# Tuning an antibody Fv against a NarL/FixJ family response regulator

The starting design is an antibody Fv that sits across one helix of its target and the loop just beyond it. The target is a DNA-binding NarL/FixJ family response regulator from Actinomycetes, possibly just one domain of it.

Target sequence: MASLTERETEVLACLGEGMTNGQIAGRLCLSEATVKGHVSRLLEKLGCDNRTRAGLLAYEAGLR

Starting design: VH: EVQLVESGGGVVQPGRSLRLSCAASEFTEDDLSSHWVRQAPGKGLEWVALISQVFGNTYYADSVKGRFTISRDNSKNTLYLQMNSLRAEDTAVYYCARYFIIDEDEGEYTVVWGQGTTVTVSS VL: EIVMTQSPAFMSATPGDKVNISCKASQDIEDFLNWYQQKPGEAAIFIIQEASILAPGISPRFSGSGYGTDFTLTINNIESEDAAYYFCLQDKNLVRTFGGGTKVEIK

In silico complex, binder last:
Amino acid sequence: MASLTERETEVLACLGEGMTNGQIAGRLCLSEATVKGHVSRLLEKLGCDNRTRAGLLAYEAGLR
Amino acid sequence: EVQLVESGGGVVQPGRSLRLSCAASEFTEDDLSSHWVRQAPGKGLEWVALISQVFGNTYYADSVKGRFTISRDNSKNTLYLQMNSLRAEDTAVYYCARYFIIDEDEGEYTVVWGQGTTVTVSS
Amino acid sequence: EIVMTQSPAFMSATPGDKVNISCKASQDIEDFLNWYQQKPGEAAIFIIQEASILAPGISPRFSGSGYGTDFTLTINNIESEDAAYYFCLQDKNLVRTFGGGTKVEIK
Repeated sequence: MASLTERETEVLACLGEGMTNGQIAGRLCLSEATVKGHVSRLLEKLGCDNRTRAGLLAYEAGLR
Repeated sequence: EVQLVESGGGVVQPGRSLRLSCAASEFTEDDLSSHWVRQAPGKGLEWVALISQVFGNTYYADSVKGRFTISRDNSKNTLYLQMNSLRAEDTAVYYCARYFIIDEDEGEYTVVWGQGTTVTVSS
Repeated sequence: EIVMTQSPAFMSATPGDKVNISCKASQDIEDFLNWYQQKPGEAAIFIIQEASILAPGISPRFSGSGYGTDFTLTINNIESEDAAYYFCLQDKNLVRTFGGGTKVEIK
């Protein structure tokens, strides 16, 4: 959390809301391909093997 | 420019241990993850392990699980690979590699490799 | 672990040729496929991100394509400096796997 950028925090918060890549793309004004890349790199940076675990981290941390 | 330098390689007998180090020339906050990759003589590349940036979560290739441990010391900008119960098939050049974000908005990244350190496991 | 199969294992090319190298994944990896170049005695360098995105500083003679399980690295107008081993790497999963490599020689 402390080492995440503002963009990474935004994407993580969207995962905490259970959003799909298409929904995240709409919210952040990005292409879905770009969002897929952001999610993949965020999971790598966190060391999470799936987006559900990352979303749970965001929800528990109160990211909205 | 980040440069990676591996050290700690050598010749050891089977069953022995060795610890590899990978020192970075400068600190960068854009790290994604750090990796070890190896290449046996005359063979292709084999991914060995990674450690994640945020929580230090670790993942290993099946060939080394239970024997190797990846770790890091952020105060020294140094990545480690502890290799226990070494076998002849672990003989290889070991490279460290670090992934960095270079364009956050576009999701672009780059990878820097070290020059490698040689481990030889033989009787 | 996801198995990555490269072909051919070896090829010889003449300067100016167009060269294609194939990489196949044992399961769907979408476009999470990277390409690396390794010259003898050197560390590998990153050339293609996510099947088709050219890495910084890499000649536009290199290009990549593919999605799902079948991927191709293309070297247009090949030059003597392109003689190297080429490896694909999947990063769909945190446990990564390389292809077996393709050695390219220039005559």

Binder residues carry H: for the heavy chain or L: for the light chain, numbered sequentially along each. Target residues have no prefix.

CDR-H2 hydrogen-bonds to the backbone of K45, L46 and G47, while CDR-H1 and CDR-L3 converge on E44. CDR-H3 reaches T5, H38 and R41, and two acidic residues in CDR-L1 pair with K36.

All structures and binding changes here are computed predictions, not laboratory measurements. Each trial modifies the baseline, meaning the best design so far.

## 1. L to F at position L:94

Is predicted binding tighter, looser or the same with phenylalanine here?

Result: Looser.

L:L94 rests against E44, G47, C48 and D49. Phenylalanine keeps these neighbours and adds L43, but H:Y59 stops packing against G47. The larger ring may disturb a corner shared by both chains.

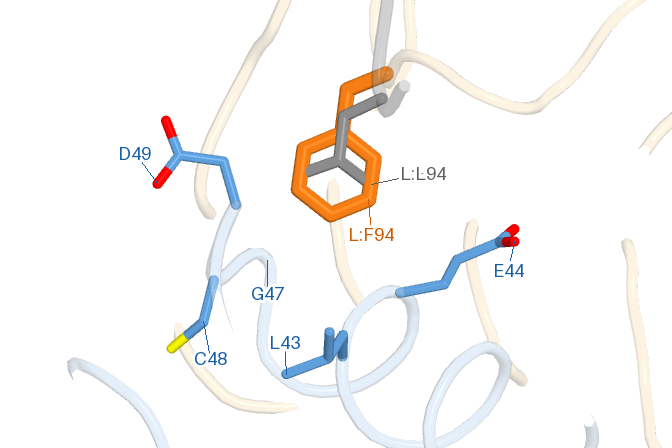
L to F at position L:94 near L43, E44 and G47 to D49, with the old side chain gray, the new one orange and target residues blue. The close-ups each come from a single predicted structure, whose polar contacts are dashed; a bond that most other predictions lack is treated as absent in the text.

## 2. L to S at position L:94

What affinity change is expected from serine at the same position?

Result: A large decrease.

The variant cannot be placed reliably on the target. Small, polar serine probably fails to cover the surface that leucine buries, so leucine stays.

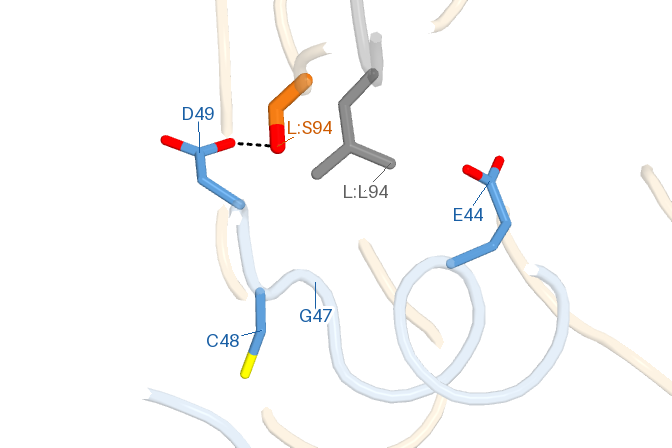
L to S at position L:94, with E44, G47, C48 and D49.

## 3. F to V at position H:55

Is modelled binding increased, decreased or unchanged by this replacement?

Result: Decreased.

In CDR-H2, H:F55 spans two target leucines, L46 and L57. Valine touches only L46, suggesting that this patch needs reach as well as hydrophobicity.

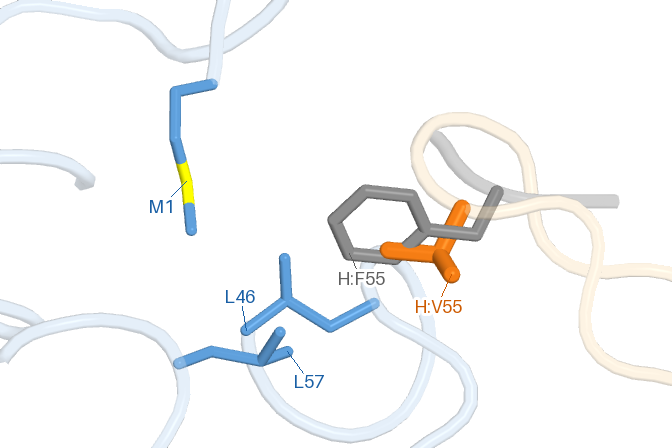
F to V at position H:55, with M1, L46 and L57.

## 4. V to I at position H:54

Does isoleucine weaken or strengthen the predicted association?

Result: It does neither to any real extent.

Like valine, it lies against K45 and L46 and makes a backbone hydrogen bond with K45. It also reaches S3 and L4, without evident benefit. The baseline keeps valine.

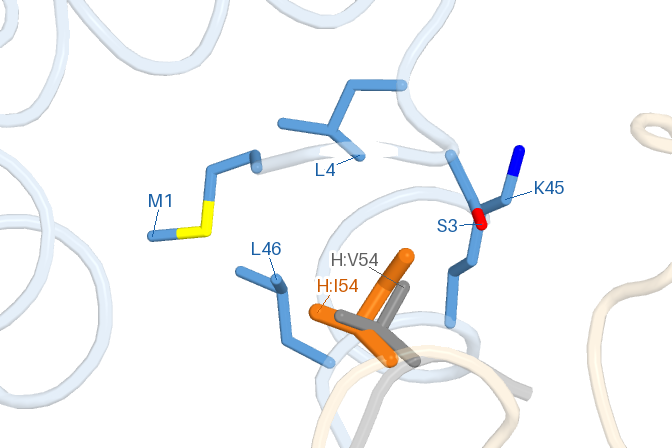
V to I at position H:54, with S3, L4, K45 and L46.

## 5. F to Q at position H:55 and D to L at position L:31

Is this double variant predicted to bind worse than the baseline?

Result: Yes, far worse.

No dependable structure emerges. Glutamine puts a polar group where a ring meets L46 and L57, and leucine cannot reproduce the salt bridge from L:D31 to K36. Either change, or both, could be responsible.

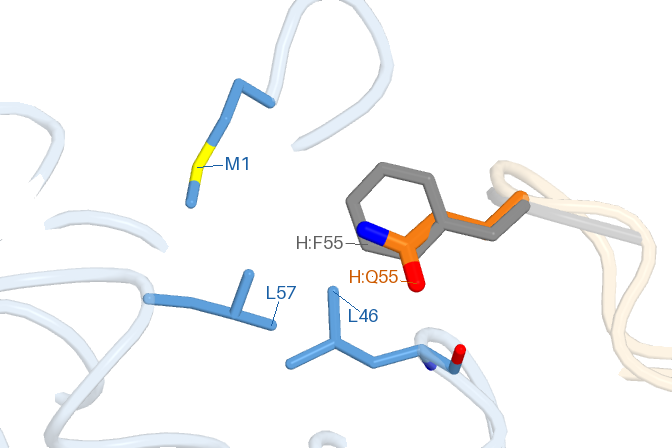
F to Q at position H:55, overlaid on the baseline pose near L46 and L57.

## 6. S to K at position H:52

Is the lysine variant a weaker or stronger partner in the model?

Result: Much weaker, it appears.

H:S52 hydrogen-bonds to the backbone of L46. The variant's placement is uncertain, but a long, charged side chain probably fits poorly where the two proteins approach so closely.

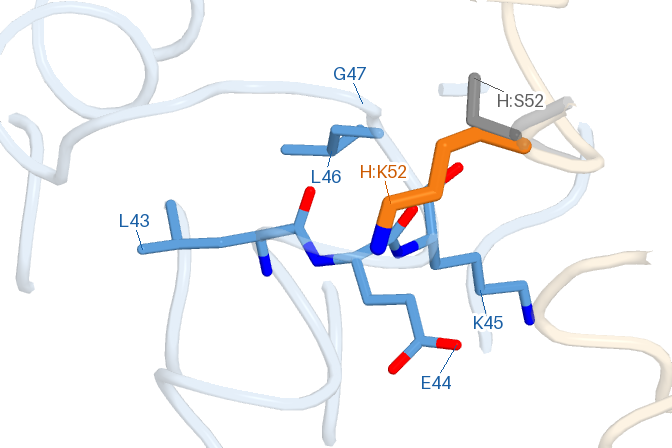
S to K at position H:52, overlaid on the baseline pose beside L43 to G47.

## 7. S to G at position H:33 and S to A at position H:52

What is the computed verdict on this pair: tighter, looser or the same?

Result: Far looser.

The replacements remove the hydroxyls of H:S33, which bonds to E44, and H:S52, which bonds to the L46 backbone. Losing those bonds is a plausible cause, though there is no trustworthy pose and the two effects cannot be separated.

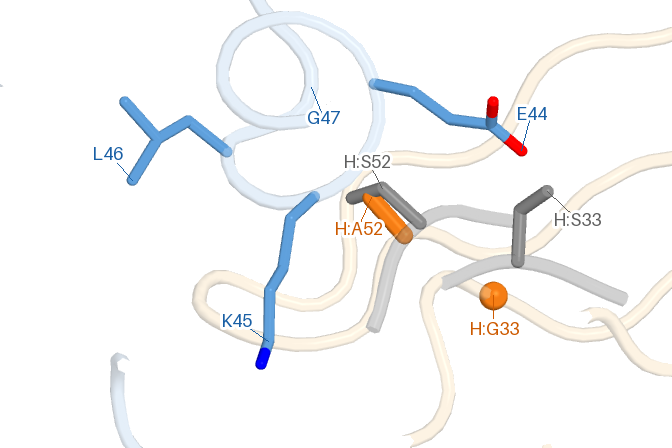
S to G at position H:33 and S to A at position H:52, with E44 to G47.

## 8. D to N at position H:30

How is affinity expected to change with asparagine in this CDR-H1 position?

Result: An increase, and H:N30 joins the baseline.

Aspartate has no steady contact with the target, and asparagine only grazes T5 and K45. Meanwhile, H:E104 loses its backbone hydrogen bond to H38. These contacts do not explain the gain, although removing a charge from an acidic loop might help.

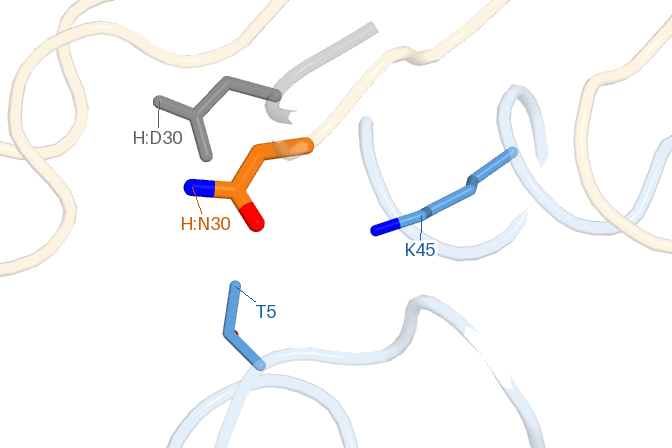
D to N at position H:30, with T5 and K45.

## 9. G to Y at position H:107

Does tyrosine leave predicted binding increased, decreased or unchanged?

Result: Decreased.

In the baseline's CDR-H3, the backbone of H:G107 hydrogen-bonds to R41. Tyrosine instead bonds to the G37 backbone and lies against G37, H38 and R41, while H:E104 regains its bond to H38. R41 switches its salt bridge from L:E50 to L:D91 and comes near the positive L:R96. Accommodating the ring may cost more than its contacts return.

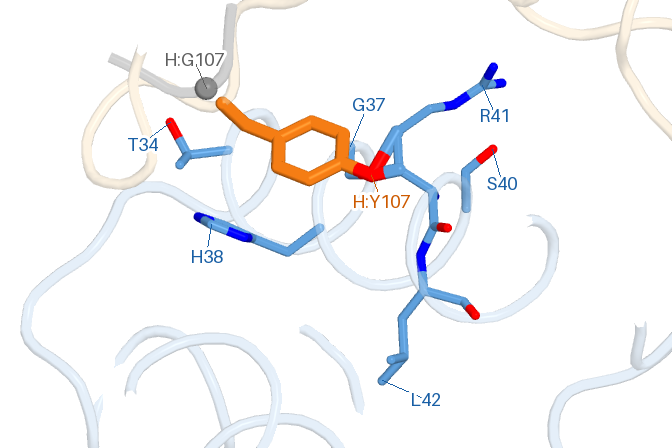
G to Y at position H:107, with G37, H38 and R41.

## 10. G to P at position H:107

Does proline here weaken or strengthen the modelled association?

Result: It strengthens it, and H:P107 is carried forward.

Proline also gives up the bond to R41, settling against T34, G37 and H38. H:D105 gains a backbone hydrogen bond to H38, while H:E104 loses its bond to T5 and its contact with R7. The compact ring may fit this helix face better than tyrosine, while stiffening a loop that glycine leaves flexible.

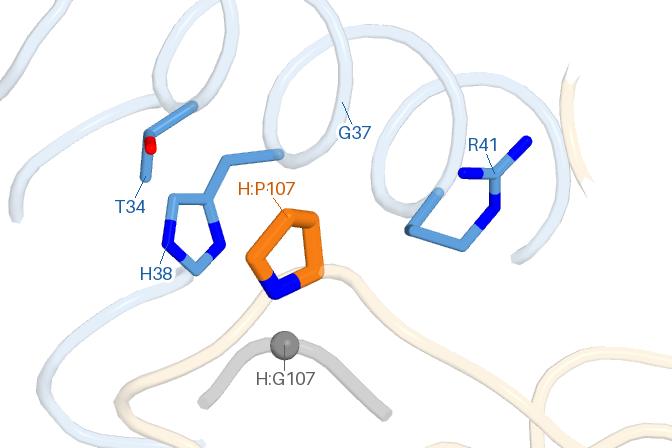
G to P at position H:107, with T34, G37, H38 and R41.

## 11. L to F at position H:32 and L to Y at position L:94

Is the design expected to be a worse binder after these replacements?

Result: Yes, by a wide margin.

H:L32 lies against R41, E44 and K45, and L:L94 covers E44 and G47 to D49. Two aromatic rings may crowd this region, but no reliable pose is available to check. The result echoes trial 1 without singling out either replacement.

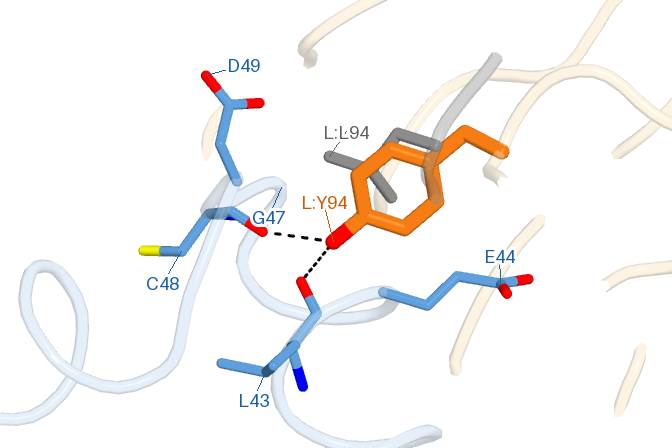
L to Y at position L:94, with L43, E44 and G47 to D49.

## 12. V to I at position H:54 and D to Q at position L:31

Does this pair make a weaker or stronger predicted partner?

Result: Stronger, it appears, and both replacements enter the baseline.

H:I54 keeps valine's contacts and adds A2 and L4. L:Q31 trades the K36 salt bridge for packing against that lysine and a hydrogen bond to the A33 backbone. The framework residue L:Y67 now bonds to K36, and H:Q53 stops packing against K45. R41 changes partners as in trial 9, so that switch does not by itself decide an outcome.

Isoleucine alone makes little difference in trial 4, which hints at a role for glutamine. However, the baseline has since changed, and glutamine is not tested alone.

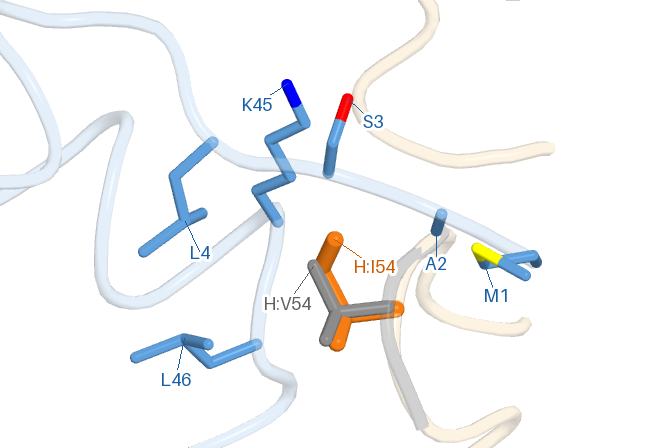
V to I at position H:54, with A2, L4, K45 and L46.

## 13. Y to P at position H:109 and E to N at position L:30

Is computed binding tighter, looser or the same with these two changes?

Result: Much looser.

H:Y109 both hydrogen-bonds to R41 and rests against it, while L:E30 forms a salt bridge with K36. The variant has no well-defined placement. Losing either interaction could matter, as could proline's constraint on the loop backbone.

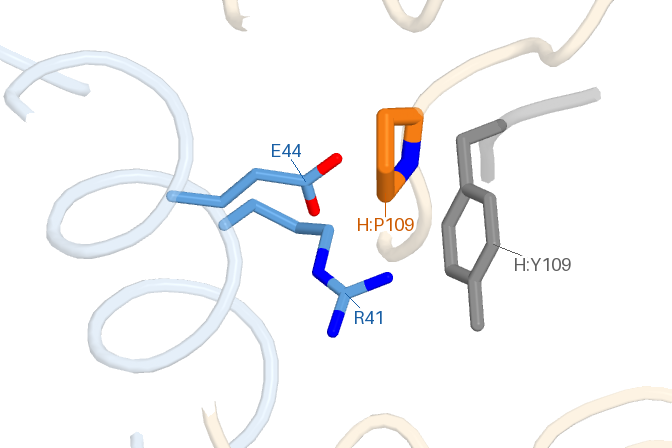
Y to P at position H:109, overlaid on the baseline pose near R41 and E44.

## 14. Q to Y at position L:31

What is the expected affinity change with tyrosine here?

Result: A large decrease.

Tyrosine still touches K36 but loses glutamine's bond to the A33 backbone. Aspartate and glutamine each find a polar partner from this position, so packing alone seems to be a poor substitute.

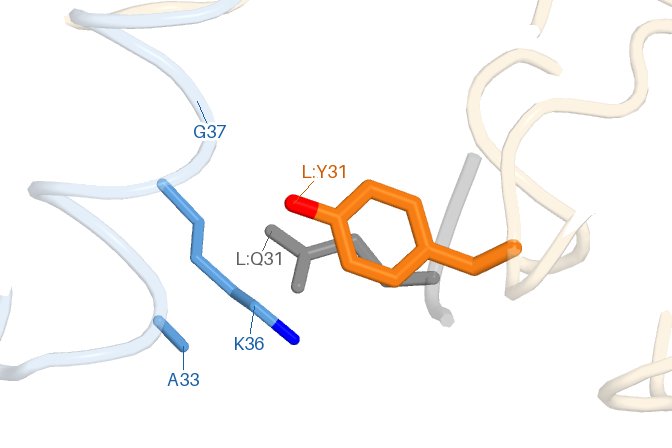
Q to Y at position L:31, with A33, K36 and G37.

## 15. L to I at position H:32 and Y to F at position H:59

Is predicted binding increased, decreased or unchanged by this pair?

Result: Essentially unchanged, so the baseline stands.

H:I32 keeps E44 and K45 but loses R41. H:F59 still touches G47, without tyrosine's hydrogen bond or its D49 contact. Elsewhere, H:H35 gains a hydrogen bond to E44 and L:E50 regains its salt bridge with R41, which may offset the losses.

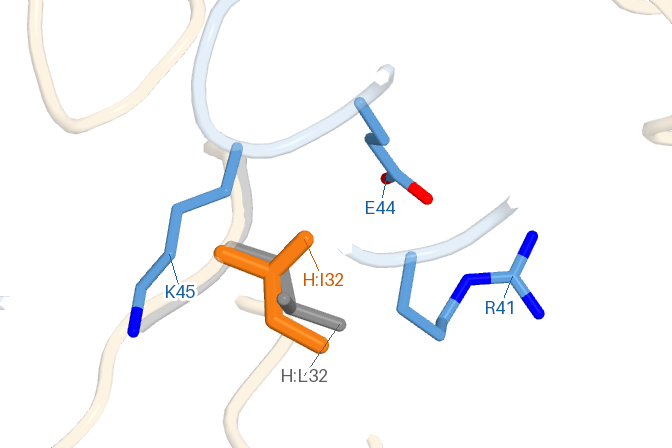
L to I at position H:32, with R41, E44 and K45.

## What this target wants from a binder

The best design comes from trial 12. It carries H:N30, H:I54, H:P107 and L:Q31, and is predicted to bind far better than the start.

Final design: VH: EVQLVESGGGVVQPGRSLRLSCAASEFTENDLSSHWVRQAPGKGLEWVALISQIFGNTYYADSVKGRFTISRDNSKNTLYLQMNSLRAEDTAVYYCARYFIIDEDEPEYTVVWGQGTTVTVSS VL: EIVMTQSPAFMSATPGDKVNISCKASQDIEQFLNWYQQKPGEAAIFIIQEASILAPGISPRFSGSGYGTDFTLTINNIESEDAAYYFCLQDKNLVRTFGGGTKVEIK

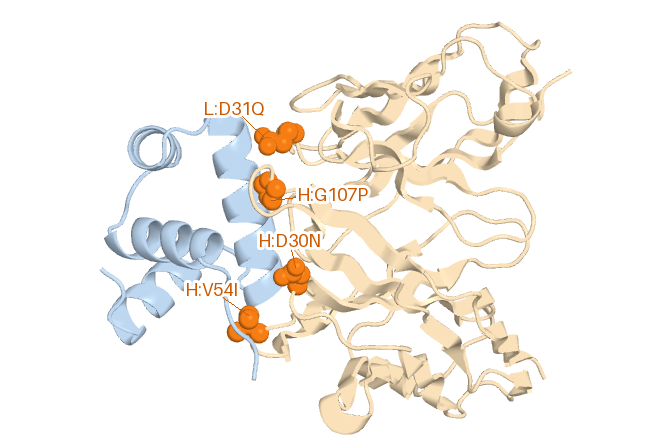
The final complex, with the target pale blue, the binder pale orange and the side chains that differ from the start as orange spheres.

Around E44 to D49, the predictions favor a close fit: small hydrogen-bonding serines at H:33 and H:52, leucine at L:94, and an aliphatic residue at H:32. L:R96 supplies a salt bridge to E44. Nearby, H:55 appears to need a hydrophobic side chain long enough to reach L57, while H:54 accepts valine or isoleucine.

Along A33 to R41, they favor compact proline at H:107 and a flexible polar residue at L:31, with H:Y109 retained against R41 and L:E30 against K36. At the edge of the interface, H:30 does better as neutral asparagine than as aspartate.

The same predictions argue against aromatic rings at L:31, L:94 and H:107, lysine at H:52, and smaller side chains at H:55 or L:94. Touching more of the target is no guarantee of better predicted binding, so each side chain's size and chemistry should match the surface it faces.